Engineer: The target is the DUF7041 domain-containing protein from Hymenolepis diminuta, and the binder is a 64-residue minibinder.
Target sequence: MSNESELAVNAVVAPITYPILDPRNPYVWFRQVEKIWRLRVISKQKTMFQHVLSALSIVVAAQVIDIVDKAPEDKFYDTLKRAVISRLFDS
Starting binder sequence: MSRRSRRRRRRWRRRRLRRQIRHARRAQQRMRRLFAGEDPAEAEALDAEFDRILAYLEELLANA

The two are predicted to dock like this:
Amino acid sequence: MSNESELAVNAVVAPITYPILDPRNPYVWFRQVEKIWRLRVISKQKTMFQHVLSALSIVVAAQVIDIVDKAPEDKFYDTLKRAVISRLFDS
Amino acid sequence: MSRRSRRRRRRWRRRRLRRQIRHARRAQQRMRRLFAGEDPAEAEALDAEFDRILAYLEELLANA
């Protein structure tokens, strides 16, 4: 834990580095992300939604972004999670 | 695969992309309103993600 230069940019803006989503098992990825949020005390649907959208690849994000138009505002993250899992796992 | 079938698939894909772009633009405007009272950095980051996604979808449509 002595080399912190790799994470200096993350520390300055207090960002989170998320694991790469494996399209074969997106549920594991969401479990990992949700664990990080428990540790960082992040629970707002809007914040979780913004973080996931930024962490998704452009290909995955484009496949799910249309669902946001209809999502209930108190369930943005839940709706996005369901869409990613459904469209990557079932298709 | 016949030329008629390929032409039908291309039209269907273009129509789907146009619909996706319309919904993504509406979603971006909706997000601008809903994040208006939030942290400006979060709002700007989210808006940039929508711009990036829209640019990608427009590129797909142009190449469809």

Analyst: Every structure and effect discussed here is computed: each outcome rests on how a structure prediction model scores the interface, and no experiment has confirmed any of them.

Engineer: The starting design is the first parent. Its Ala27, on helix 1, makes small contacts with the target's Val68 and Asp69. Does the A27L mutant weaken or strengthen the association of the binder with the target?

Analyst: It strengthens it, by prediction, so A27L is carried forward into the parent. Leu27 still touches Val68 and Asp69 and now also reaches the target's Ile65 and Phe76, while its backbone hydrogen-bonds to Asp69. The likely reason is size: leucine offers more nonpolar surface than alanine.

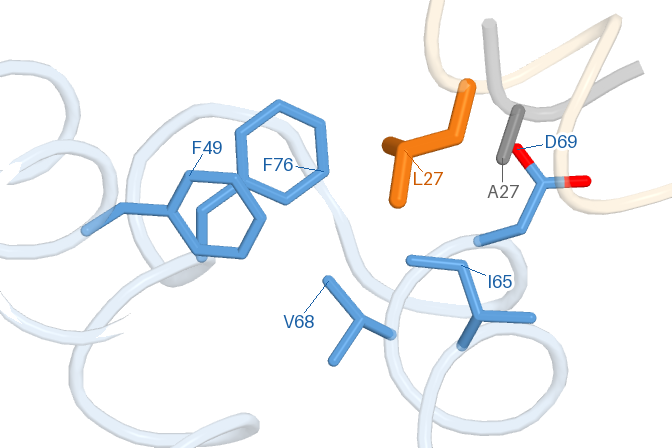
Close-up of A27L, with the old side chain in gray, the new one in orange and the target's Phe49, Ile65, Val68, Asp69 and Phe76 in blue. Each close-up shows one of several predicted models, with close polar atoms joined by dashes; the discussion ignores those that don't recur across predictions.

Engineer: Next is F35M, near the end of helix 1. In the parent, Phe35 lies against the target's Lys46 and Gln50. When comparing with the parent, is predicted binding to the target improved?

Analyst: No, predicted binding is on a par, and the parent stays as it is. Met35 keeps the contact with Lys46 but loses the one with Gln50. Both side chains are large and nonpolar, which may be why the exchange costs so little.

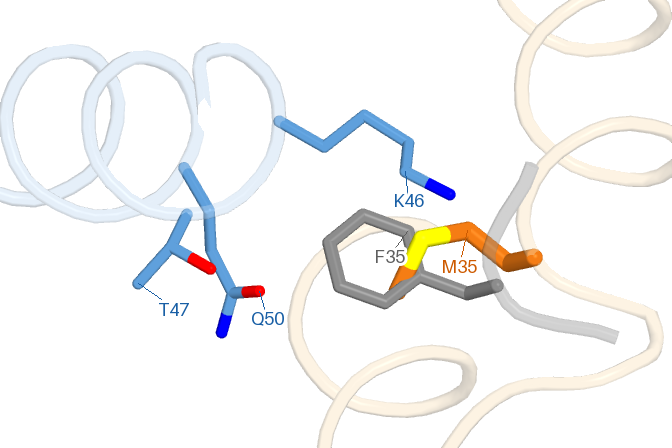
Close-up of F35M beside the target's Lys46, Thr47 and Gln50.

Engineer: Back to position 27 on helix 1, with L27M. Leu27 touches the target's Ile65, Val68, Asp69 and Phe76, and its backbone hydrogen-bonds to Asp69. Is binding to the target enhanced by this mutation?

Analyst: No, it is predicted to be diminished, and Leu27 stays. Met27 gains Phe49 but gives up Ile65 and the backbone hydrogen bond. Nearby, the binder's Arg30 also loses its salt bridge with Asp69. Methionine is nonpolar too, so greasiness alone doesn't seem to be enough here; the lost contacts are the likelier cause.

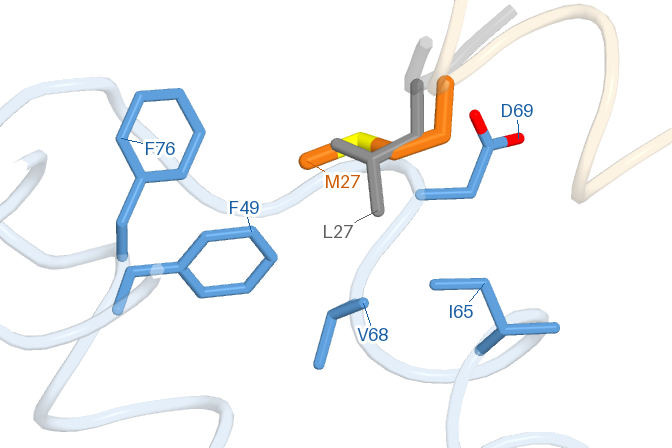
Close-up of L27M, with the target's Phe49, Ile65, Val68, Asp69 and Phe76.

Engineer: On helix 2, A45Q replaces a small residue that has no steady contact with the target. Does this mutant weaken or strengthen the association?

Analyst: It does neither, according to the prediction, and the parent is unchanged. Gln45 hydrogen-bonds to the target's Ser54, yet that brings no visible gain. One polar contact at the edge of an interface may simply replace contacts with water.

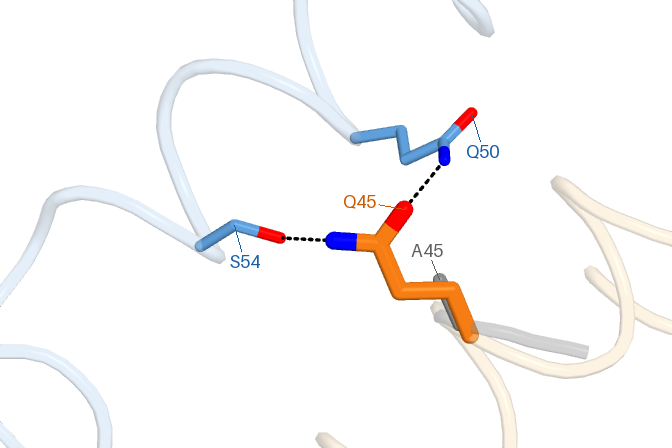
Close-up of A45Q, with the target's Gln50 and Ser54.

Engineer: R26H is on helix 1. Arg26 forms a salt bridge with the target's Asp69 and also hydrogen-bonds to its backbone. Compared with the parent, does the mutant have improved predicted binding?

Analyst: No, the two are predicted to be on a par, so Arg26 remains. His26 still touches Asp69 and hydrogen-bonds to it. Keeping a polar partner for that acidic residue probably explains the small effect.

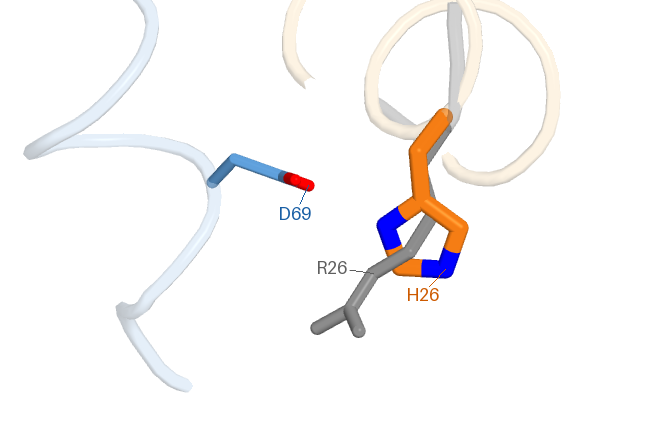
Close-up of R26H beside the target's Asp69.

Engineer: R30W is one turn further along helix 1. Arg30 has a salt bridge with the target's Asp69, hydrogen bonds to the backbone of Asp69 and Ala71, and a contact with Phe76. Is binding enhanced?

Analyst: No, it is predicted to be greatly diminished, and Arg30 stays. The model doesn't place this mutant reliably against the target, so no new contacts can be read for Trp30. A plausible reason is that tryptophan has no positive charge with which to answer Asp69.

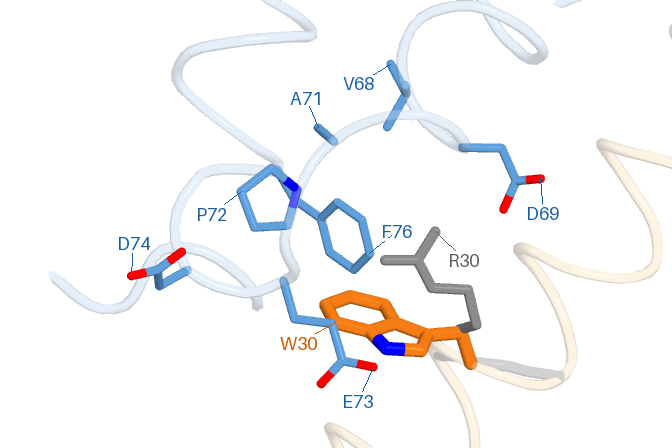
Close-up of R30W, laid onto the earlier design's pose, with the target's Val68, Asp69, Ala71, Pro72, Glu73, Asp74 and Phe76.

Engineer: L34Y is also on helix 1. Leu34 touches the target's Lys46, Glu73 and Phe76, and its backbone hydrogen-bonds to Lys46. Does the mutation weaken or strengthen the association?

Analyst: Neither, by prediction, and Leu34 is kept. Tyr34 preserves all of those contacts, and its side chain adds a hydrogen bond to the backbone of Glu73. Tyrosine's ring can cover the same nonpolar surface, but the extra polar contact appears to add little.

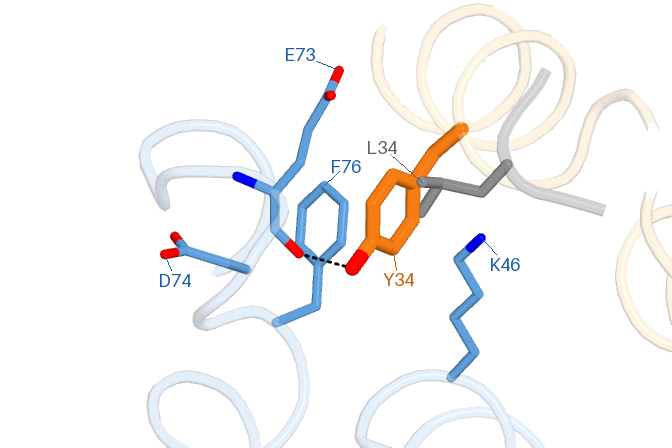
Close-up of L34Y, with the target's Lys46, Glu73, Asp74 and Phe76.

Engineer: Y56W is on helix 2, where Tyr56 rests against the target's Ile58, Val59 and Ala62. Is predicted binding better than the parent's?

Analyst: No, predicted binding declines, and Tyr56 stays. Trp56 touches the same three residues, so the contacts don't account for the loss. Tryptophan's greater bulk may fit less well, but that is only a guess.

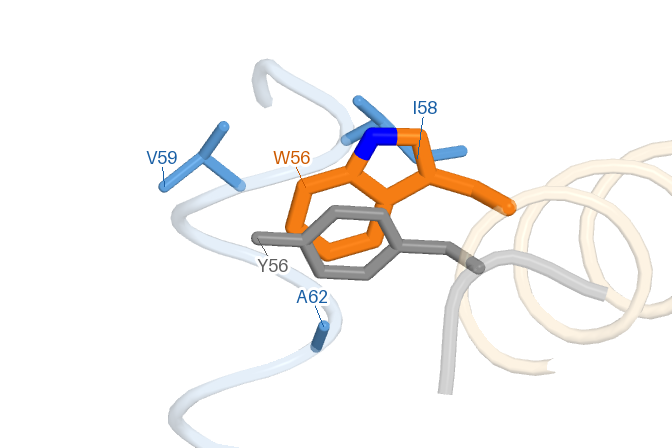
Close-up of Y56W, with the target's Ile58, Val59 and Ala62.

Engineer: E38L is in the loop between the helices, where Glu38 forms a salt bridge with the target's Lys46. Is binding enhanced by this mutation?

Analyst: No, the prediction shows it strongly diminished, and Glu38 is retained. Leu38 makes only marginal contact with Lys46. Leucine has no charge, so the loss of the salt bridge is the likely reason.

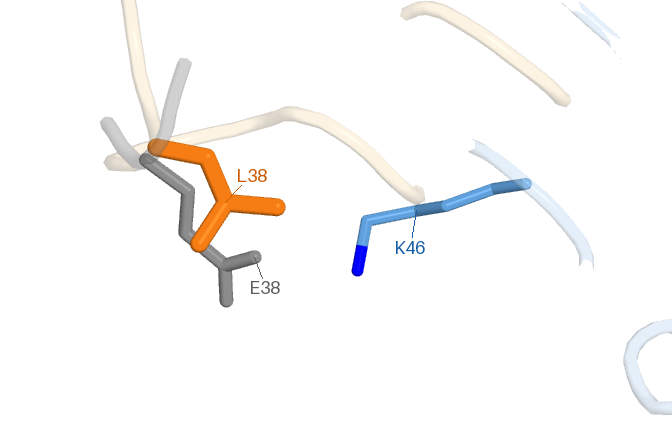
Close-up of E38L beside the target's Lys46.

Engineer: E49K reverses a charge on helix 2. Glu49 touches the target's Leu53. Does the mutant weaken or strengthen the association?

Analyst: It is predicted to strengthen it, so the parent now carries both A27L and E49K. The side chain of Lys49 hydrogen-bonds to the backbone of the target's Leu53, Ser54 and Leu56, and also touches Ile58. These added polar contacts probably explain the gain.

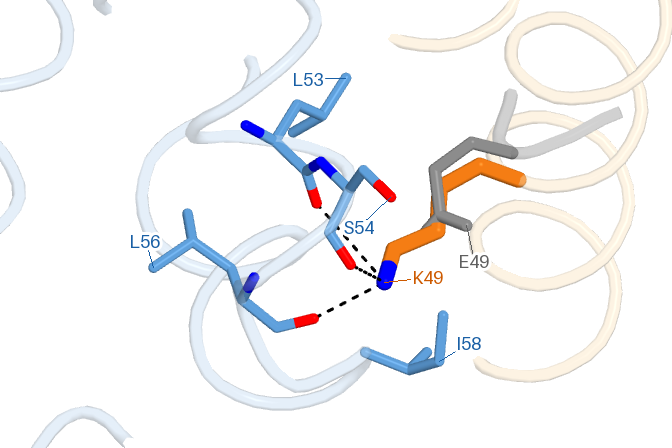
Close-up of E49K, with the target's Leu53, Ser54, Leu56 and Ile58.

Engineer: On this new parent, L57W changes a helix 2 residue that touches the target's Ala62. Does the comparison show improved predicted binding?

Analyst: No, predicted binding declines, and Leu57 stays. Trp57 still touches Ala62, but the binder's Gln20, on helix 1, loses its contacts with the target's Ala62, Ile65 and Asp66. The larger side chain may disturb its surroundings.

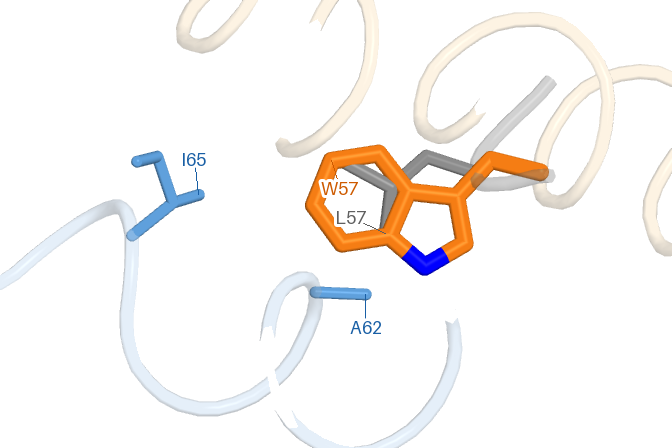
Close-up of L57W, with the target's Ala62 and Ile65.

Engineer: E38D returns to the loop, where Glu38 still pairs with the target's Lys46. Is binding enhanced?

Analyst: No, it is essentially unaltered in the prediction, and Glu38 remains. Asp38 also forms the salt bridge with Lys46. Aspartate is shorter but carries the same negative charge, which seems to be what counts.

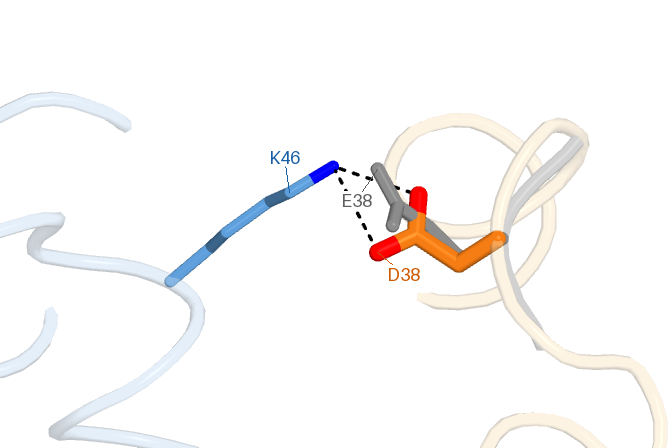
Close-up of E38D beside the target's Lys46.

Engineer: A45Q comes up again, now with Lys49 in the parent. Ala45 still has no steady target contact. Does the mutation weaken or strengthen the association?

Analyst: Neither, the model predicts, and Ala45 is kept. This time Gln45 makes no steady contact either, in keeping with the flat result.

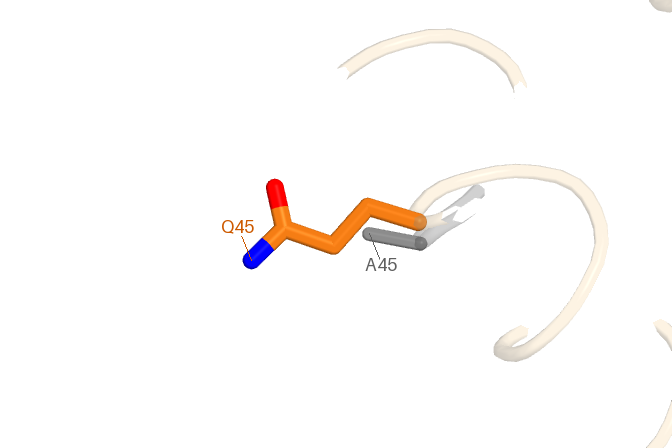
Close-up of A45Q in the parent carrying E49K, where no target residue is close enough to be drawn.

Engineer: E38K puts the opposite charge in the loop, in place of the Glu38 that pairs with the target's Lys46. Does the mutant have improved predicted binding over the parent?

Analyst: No, predicted binding declines, and Glu38 stays. Lys38 sits close to Lys46, and two positive charges repel, which is the likely reason.

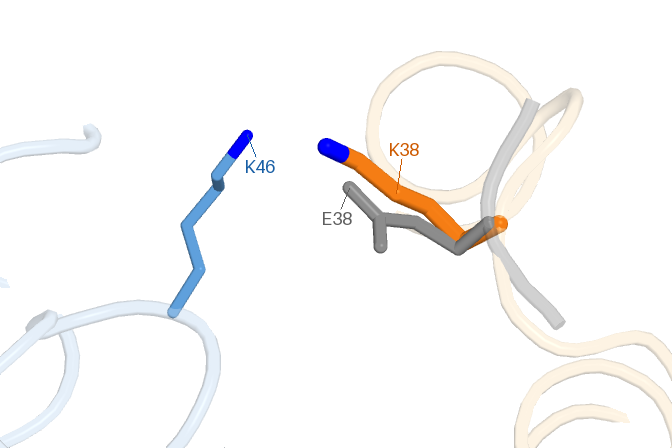
Close-up of E38K beside the target's Lys46.

Engineer: N63R is near the end of helix 2, where Asn63 has no steady target contact. Is binding enhanced?

Analyst: No, it is predicted to be essentially unaltered, so the parent stands. Arg63 finds no steady contact either; the added charge seems to lie too far out to matter.

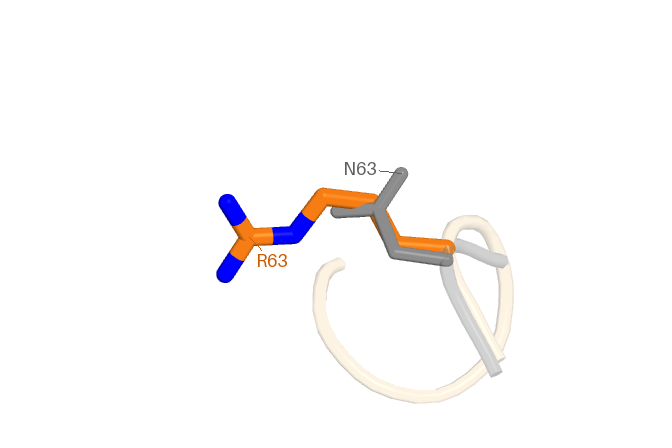
Close-up of N63R, where no target residue is close enough to be drawn.

Engineer: R7A is near the start of helix 1, and Arg7 has no steady target contact. Does the mutant weaken or strengthen the association?

Analyst: It does neither, by prediction, and Arg7 is kept. Ala7 touches nothing on the target, so there is no contact to gain or lose.

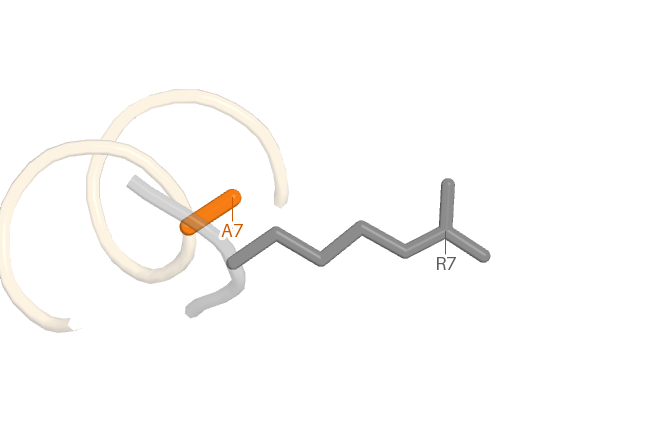
Close-up of R7A, where no target residue is close enough to be drawn.

Engineer: Which design is the overall best, then?

Analyst: The parent carrying A27L and E49K, which is predicted to bind better than the starting design.
Final binder sequence: MSRRSRRRRRRWRRRRLRRQIRHARRLQQRMRRLFAGEDPAEAEALDAKFDRILAYLEELLANA

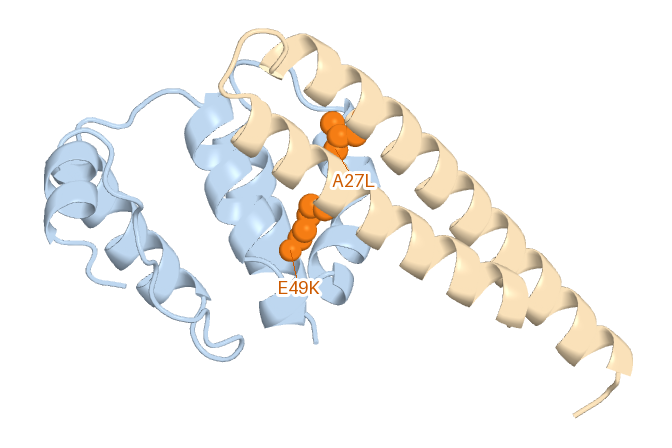
The whole final complex, with the target in pale blue, the binder in pale orange and the side chains that differ from the start as orange spheres.

Engineer: What does this target want from a binder?

Analyst: The predictions favor two helices that bring nonpolar side chains to the target's hydrophobic surface and place charges opposite its own. On helix 1, position 27 favors leucine over both alanine and methionine, in reach of Ile65, Val68 and Phe76. Arginine suits position 30, beside Asp69, and tryptophan there is the change to avoid. Position 26 also meets Asp69 but tolerates histidine. Positions 34 and 35 accept another large side chain, tyrosine and methionine respectively, without clear gain.

In the loop, position 38 needs a negative charge facing Lys46: glutamate and aspartate score alike, while leucine and lysine both cost binding.

On helix 2, lysine at position 49 is favored over glutamate, as it can reach the exposed backbone around Leu53 to Leu56. Tyr56 and Leu57 are better left alone than enlarged to tryptophan, although the contacts explain little of the loss at 56. Changes at positions 7, 45 and 63, which have no steady contact in the parent, bring no predicted benefit, so effort is better spent where the binder already meets the target.